Side-chain substitutions in a minibinder against a DUF6593 domain

The site on this DUF6593 domain-containing protein from Auriculariales posed a mixed chemical problem. A binder had to cover a largely nonpolar patch of prolines and phenylalanine while accommodating arginines, a histidine and an aspartate-bearing loop nearby. The starting design was a three-helix minibinder of 63 residues.

Target sequence: MSQSVFSWTSVDPRQSTLFNSTWFGAAYRFVTESDGRGSNVTTLMRTGARKEERVARYEWKPNGGLGRVIMGKQQISMLDLCRPDPADNYYSRMFPAPDGNLYRWRPHPNGDLLLYDHTGVVVAFYRTVRPVRTNIGDVHGELHFVEGAGSGTVMHPPFMNSVIVTCMLFRYCAMYNM

Starting binder sequence: GKPYSAKQKTQLQFVKDILENYADDYSPSVIRKLRALYDEQIRKGDPDLMKAFWAKVLEVLKE

Folding the sequences together gives this model.
């Protein structure tokens, strides 16, 4: 089954679901809860072939500032996963990807958010769509993985997880002008 | 020999993650091939072989 396009529910990416167009249940879910100490925690869950597992845990600073993400055994600052690129007048944001290369999210004038690999090829993009109500939720956008682009590694779970993690951060930073 | 570079370590970890955490999302044939490639690369421990290793990994993942 192709998983090249995910519908993304809700205007609030920190409380949202990604699912593919074939109507099988949620492939990824973002859930945000209070940590009981004045800050929020966002958990990213993935539904695999046999079970649902936590992919990432976002630990926000008070007031929603950028904190850290826990992925597997690593703790990574959100800034390192969404670092503004001074060479691009700070329009793009960079992250180190699981293939060992530096990838960049960049807004396009048409409203899309484009993900570039290290050679400048678009390998994924987020697109806002006219809201559509579904039984999973109100779909406000789509995350597209470009089949055949680059090395193709973005289609595999260790990398796809990073694309979704960083896409959420990029959307969040755009929403709050950060 | 030389140690692996940071990029090469990341590439090894990528394959390791698939084998340890995502094996059920792949066919048994793909997992057998990836495991064989990974185990051989770890056994040899030679950074000069990583370009070929990574190319073979990418080829298996296209299946």
């Amino acid at each position: 089954m192709s998983q090249s396009v995910f519908s993304w529910t809700s205007v609030d990416p920190r409380q949202s679901t990604l699912f593919n167009s074939t109507w099988f249940g949620a492939a990824y879910r973002f859930v945000t809860e209070s940590d009981g100490r004045g800050s929020n925690v966002t958990t990213l869950m993935r539904t695999g072939a046999r079970k649902e597992e936590r992919v990432a845990r976002y630990e926000w600073k008070p007031n929603g500032g950028l904190g850290r993400v826990i992925m597997g055994k690593q703790q990574i600052s959100m800034l390192d996963l969404c670092r503004p690129d001074p060479a691009d007048n700070y329009y793009s944001r960079m992250f180190p990807a699981p293939d060992g290369n530096l990838y960049r999210w960049r807004p396009h004038p048409n409203g899309d958010l484009l993900l570039y690999d290290h050679t400048g090829v678009v390998v994924a993009f987020y697109r806002t769509v006219r809201p559509v109500r579904t039984n999973i939720g109100d779909v406000h956008g789509e995350l597209h993985f470009v089949e055949g682009a680059g090395s193709g590694t973005v289609m595999h779970p260790p990398f796809m997880n990073s694309v979704i993690v960083t896409c959420m951060l990029f959307r969040y930073c755009a929403m709050y002008n950060m | 020999g030389k140690p692996y570079s940071a990029k090469q370590k990341t590439q090894l970890q990528f394959v390791k993650d698939i084998l340890e955490n995502y094996a059920d999302d792949y066919s048994p044939s793909v997992i057998r091939k990836l495991r064989a490639l990974y185990d051989e690369q770890i056994r040899k421990g030679d950074p000069d072989l990583m370009k070929a290793f990574w190319a073979k990994v990418l080829e298996v993942l296209k299946e």

All structures, and every gain, loss or neutral effect described here, were computational estimates rather than measurements. Each step made substitutions in the best binder so far, termed the template, and was judged against it.

Initially, binder helix 1 ran from the target's P98–N101 segment across its P157 and P158 to its R46 and R50. Binder Y26, in the following loop, met target H156, and helix 3 reached target D99, S151, T153 and H156.

In step 1, Q11M + Y26F + L61M sharply lowered the predicted affinity. No reliable pose emerged, so the new contacts were unknown. Binder Y26 had hydrogen-bonded to target H156, which phenylalanine, lacking the hydroxyl, could not do in the same way. Binder L61 had rested on that histidine too, while Q11 had only grazed the target.

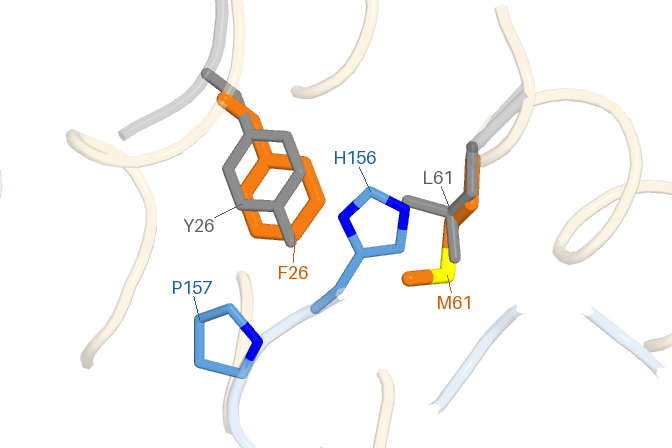
Y26F and L61M beside target H156 and P157, with old side chains gray, new ones orange and target residues blue. Dashes in these pictures mark polar contacts in a single prediction; the description keeps to bonds found in a majority of the models.

In step 2, T10A + D25E produced much tighter predicted binding. In helix 1, binder T10 had lain against target P98, D99 and G100, whereas alanine only brushed P98 and G100. Binder E25 kept the salt bridge to target R46 but gave up the aspartate's hydrogen bond to the target A49 backbone. Fewer contacts did not readily explain a gain. The longer acid may have reached the arginine more comfortably, or alanine may have favored the helix. This variant became the template.

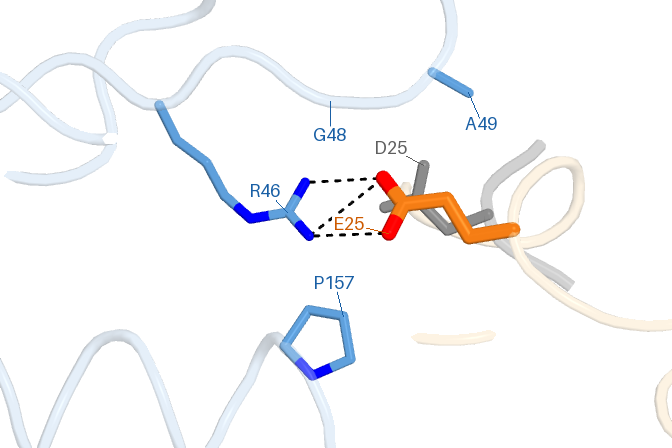
D25E with target R46, G48, A49 and P157.

Step 3, K7S + D24Q + E25M, brought a predicted loss in complex formation. Binder S7 still touched target G100 but lacked the lysine's hydrogen bond to target N101, and Q24 lost steady contact with target R50. Binder M25 exchanged the R46 salt bridge for contact with target P157, from which binder Y26 withdrew. Nonpolar contact apparently did not make up for the lost polar interactions.

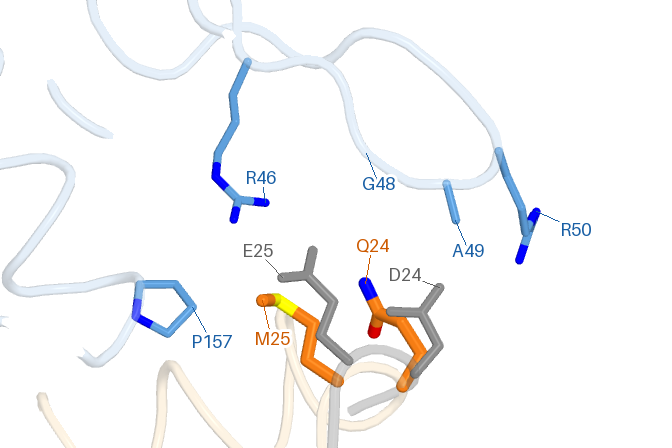
E25M and D24Q with target R46, A49, R50 and P157.

For step 4, I18V + D24W, weaker binding was computed. Binder V18, in helix 1, still met target P158, though with a smaller side chain. Binder W24 lay against target G48 and A49 instead of R50, so the loss may have reflected removal of an acid from beside that arginine.

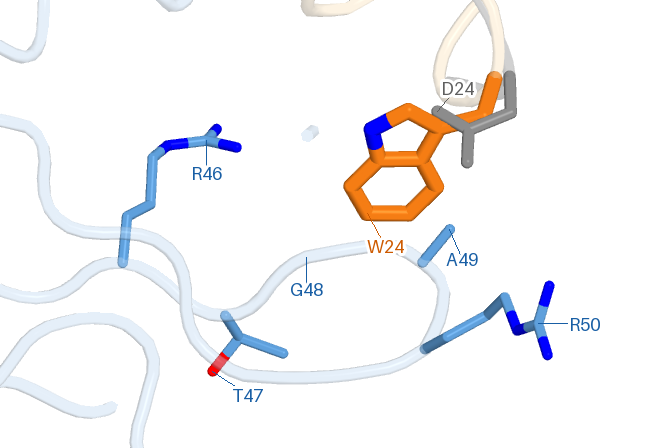
D24W near target G48, A49 and R50.

Judged against the template, E25Y + I42L in step 5 conferred greatly diminished predicted binding. Binder Y25 touched target F24, R46 and P157 and hydrogen-bonded to R46, but the salt bridge was gone. Binder F14 gained target F159, while binder Y22 lost target R46 and Y26 lost target P157. Position 42, in helix 2, made no steady target contact either way, suggesting that the bulky, neutral tyrosine was the main liability.

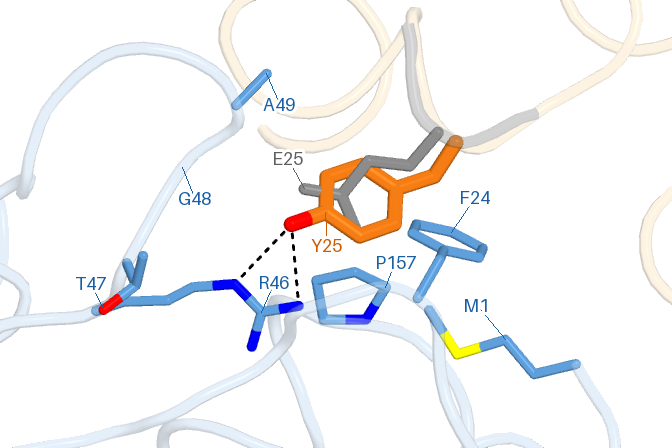
E25Y among target F24, R46, A49 and P157.

After A36K + K51P + L58V in step 6, the modelled interface was plausibly more stable. Binder positions 36 and 51, in helices 2 and 3, had no steady target contact, and V58 met target S151 as leucine had. Elsewhere, binder F14 gained contact with target F159. A subtle reseating of the helices was possible, but no single substitution could be credited. All three were carried into the new template.

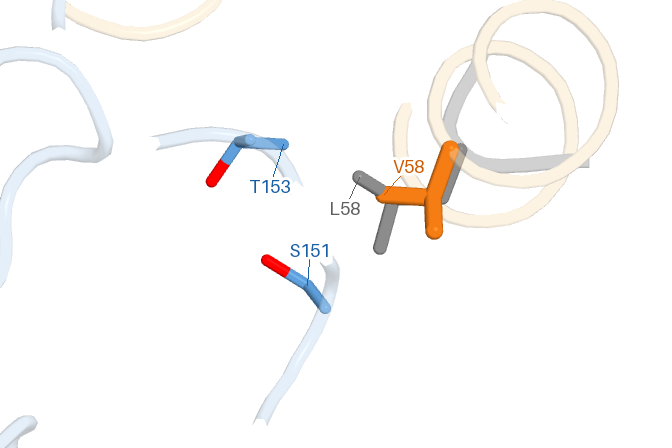
L58V beside target S151 and T153.

With S5T + V30I + A52E in step 7, the predicted affinity held about steady. These binder positions, in the opening loop and helices 2 and 3, lacked steady target contacts before and after. Binder Y22 picked up target E53 without evident benefit, and the template was retained.

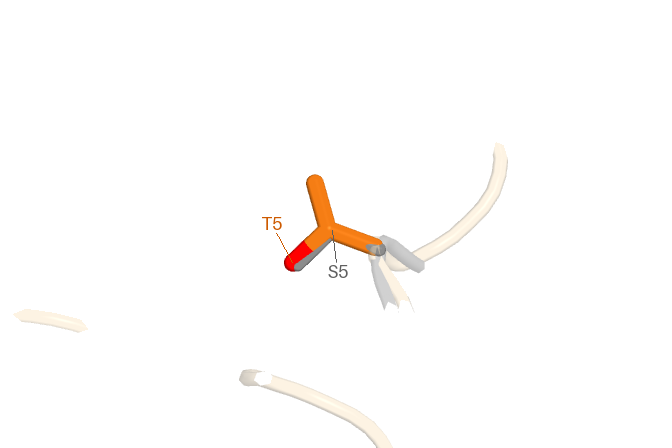
S5T, with no target residue close enough to be drawn.

In step 8, I18E + E25Q + Y26F produced far looser predicted binding, and the binder could not be placed reliably. The substitutions put a charge where binder I18 had covered target P158, neutralized the partner of target R46 and removed the hydroxyl that had bonded to target H156. Any of these could have contributed.

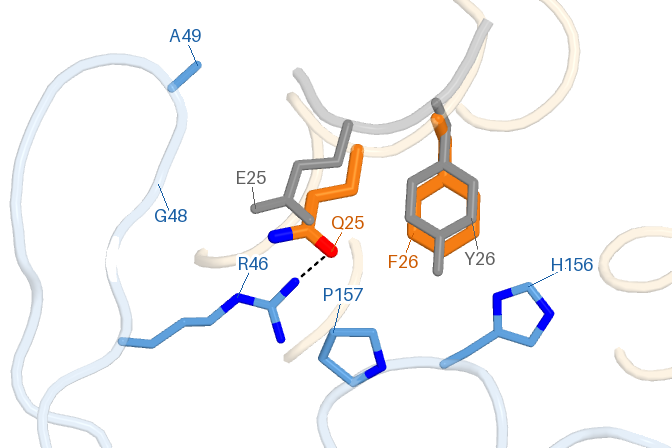
E25Q and Y26F with target R46, H156 and P157.

The computed consequence of K7Q + Y26L in step 9 was a loss of binding. Binder Q7 preserved both the contact with target G100 and the hydrogen bond to target N101. Binder L26, however, scarcely reached target H156 and lost both the hydrogen bond and the contact with target P157, making it the likelier cause. New contacts of binder Y22 with target E53 and binder K62 with target S151 did not compensate.

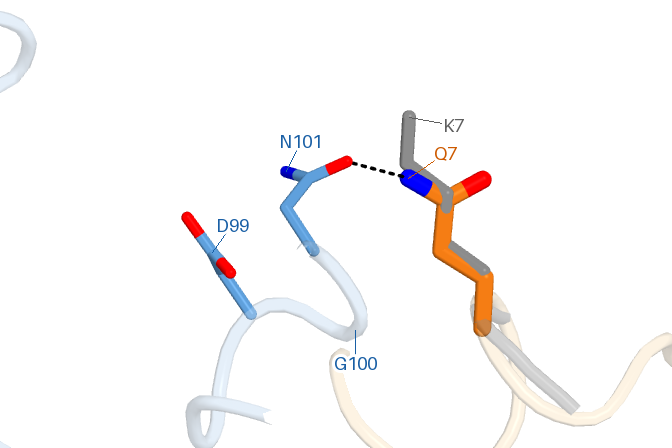
K7Q beside target D99, G100 and N101.

For E25M + L61F in step 10, much weaker binding was computed. Binder M25 lay against target F24 and P157 instead of pairing with R46, and the neighboring salt bridge between binder D24 and target R50 also disappeared. Binder F61, in helix 3, kept target H156 and added T153. The added nonpolar contact seemed a poor exchange for the ion pairs.

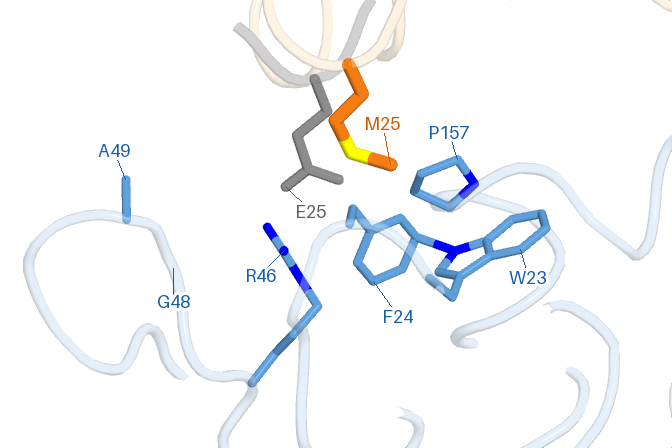
E25M with target F24, R46 and P157.

Step 11, Q11Y + D24N, conferred strongly diminished predicted binding. In this template, binder Q11 in helix 1 hydrogen-bonded to the backbone of target D99, whereas tyrosine merely touched that residue. Binder N24 stayed against target R50 but, being neutral, formed no salt bridge. Binder A10 gained target D99 as W54 lost it, and Y26 lost target P157. Both substitutions thus removed a polar link, and their effects could not be separated.

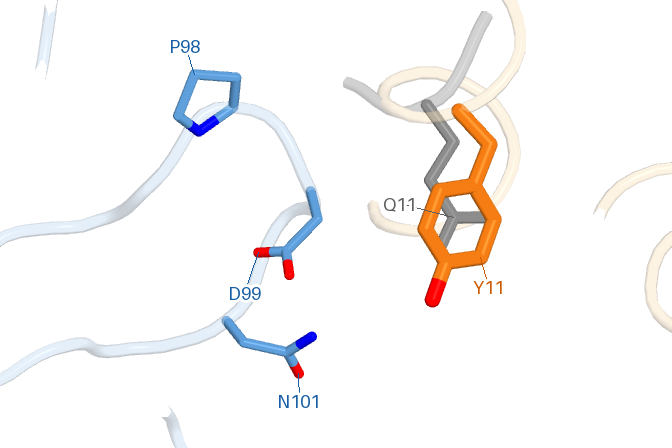
Q11Y near target P98, D99 and N101.

Following I18Y + D24Y + Y26M in step 12, the modelled interface was plausibly less stable. Binder Y18 kept target P158 and hydrogen-bonded to target H156, while M26 left the histidine and touched only target P157. Binder Y24 replaced the salt bridge to target R50 with a hydrogen bond. Binder E25 gained a bond to the target A49 backbone, but F14 and W54 both lost target T153. Bonding to the histidine from another position was not enough to offset these changes.

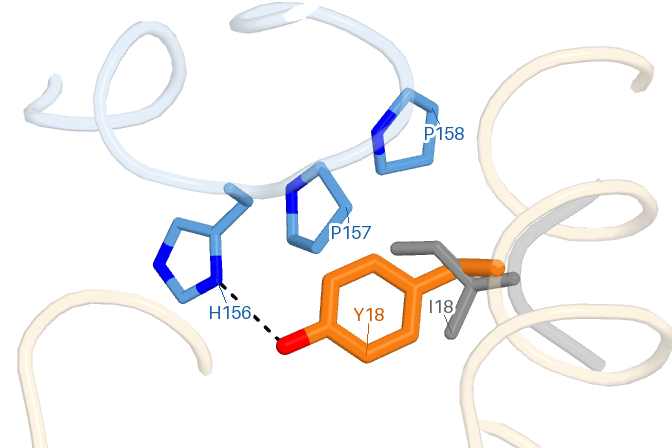
I18Y beside target H156, P157 and P158.

With Y26R + V58P in step 13, the predicted affinity fell steeply. Binder R26 still hydrogen-bonded to target H156 but lost the ring's close fit against H156 and P157, suggesting that the bond alone was insufficient. Binder P58 still touched target S151, although a proline within helix 3 could have strained the backbone and caused the loss in its own right.

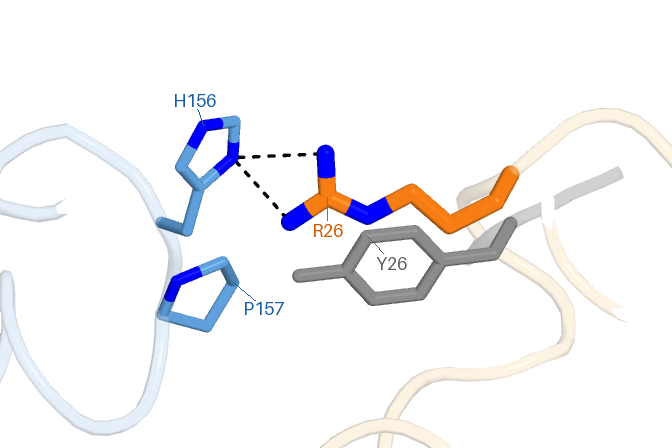
Y26R with target H156 and P157.

In step 14, K7R + D17L + Y26F produced much looser predicted binding. Binder F26 kept its contacts with target H156 and P157 but lacked the hydrogen bond, hinting that the ring alone was also insufficient. However, binder R7 lost the bond to target N101, L17 lost the aspartate's contact with target P158, and Y22 shifted from target R46 to E53, so the hydroxyl's share remained uncertain.

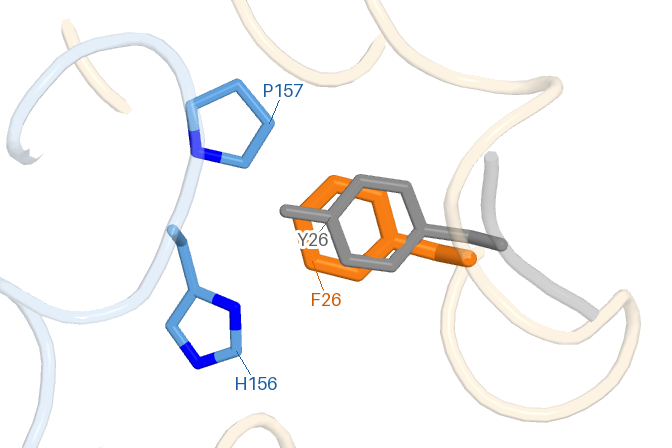
Y26F with target H156 and P157.

Step 15, F14Y + D24S + E25Q, brought a large predicted loss in complex formation. Binder Y14, in helix 1, kept target T153 and P158 and hydrogen-bonded to the T153 backbone, but lost target F159. Binder S24 left target R50, and Q25 held target R46 by a hydrogen bond only. Binder Y22 and Y26 lost target R46 and P157, respectively. Neutral hydrogen bonds again seemed inadequate replacements for salt bridges.

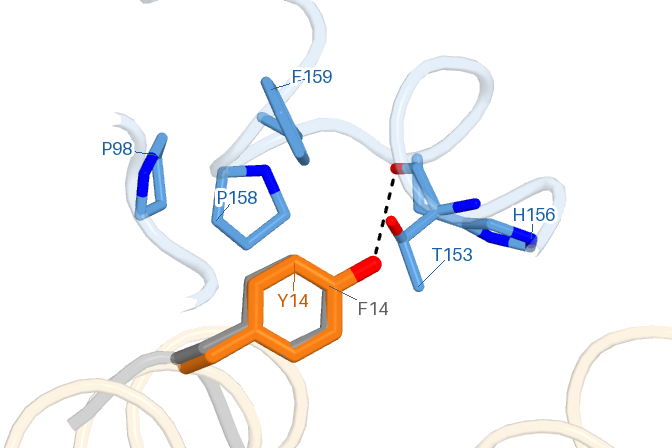
F14Y among target T153, P158 and F159.

For F14Y + Y22K + L61N in step 16, far weaker binding was computed, with no dependable pose. Binder Y22, in helix 1, had spanned target R46, P157 and P158 and hydrogen-bonded to target N161. Lysine removed that ring and may have been repelled by the arginine. Binder positions 14 and 61 also became more polar, plausibly at further cost.

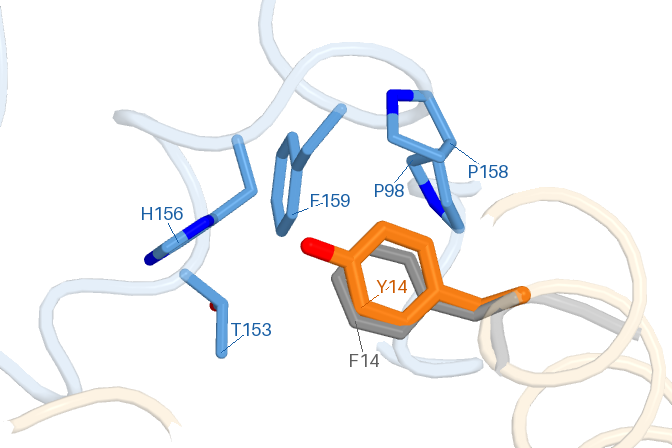
F14Y near target T153, P158 and F159, with the variant laid onto the template's pose.

Judged against the template, F14W + L61K in step 17 conferred greatly diminished predicted binding, again without a trustworthy pose. Tryptophan may have been too large for the space binder F14 occupied against target T153, P158 and F159. Lysine also introduced a charge where binder L61 had offered target H156 a nonpolar surface.

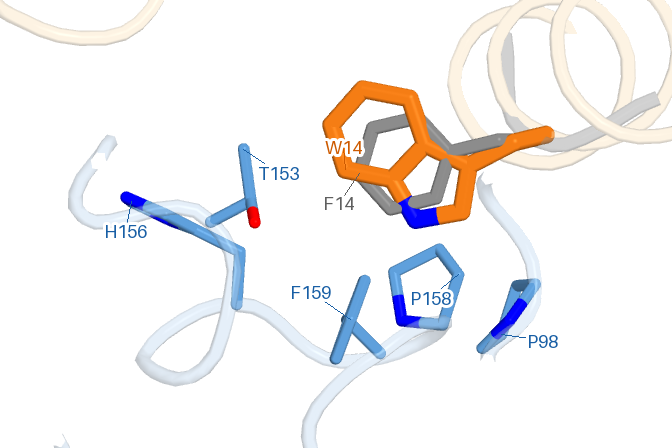
F14W among target T153, P158 and F159.

The best design overall was the step 6 template, carrying T10A + D25E + A36K + K51P + L58V. It was predicted to bind far better than the starting design, and its interface was modelled with confidence.

Final binder sequence: GKPYSAKQKAQLQFVKDILENYADEYSPSVIRKLRKLYDEQIRKGDPDLMPAFWAKVVEVLKE

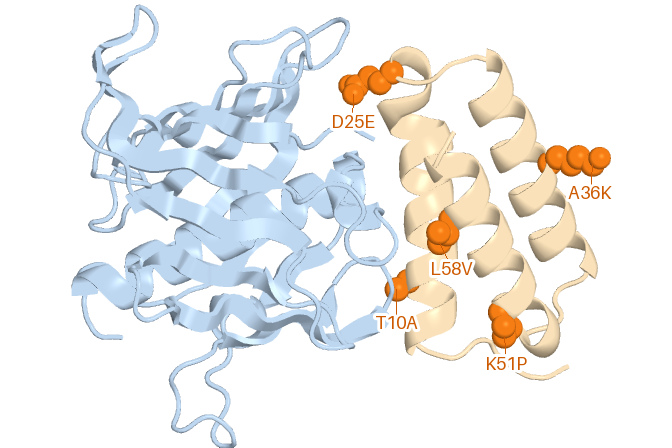
The whole final complex, with the target pale blue, the binder pale orange and side chains that differ from the start shown as orange spheres.

Because substitutions were always made in groups, individual preferences remained inferences. At the center of the site, the predictions favored phenylalanine at binder position 14 against target T153, P158 and F159, isoleucine at 18 on target P158, and tyrosine at 22 across the prolines and bonded to target N161. Tyrosine at binder position 26 supplied both a ring and a hydrogen bond for target H156, and every variant replacing it fared worse.

Around this center, the predictions favored acids at binder positions 24 and 25, with D24 facing target R50 and E25 facing target R46. Binder K7 and Q11 provided hydrogen bonds to target N101 and the D99 backbone, and glutamine could also make the first of these. A small A10, D17 beside target P158, and the nonpolar W54, V58 and L61 of helix 3 completed the favored surface. The predictions argued against neutralizing either acid, even for extra nonpolar contact, enlarging F14, placing charges at binder positions 18, 22, 26 or 61, or putting proline at 58.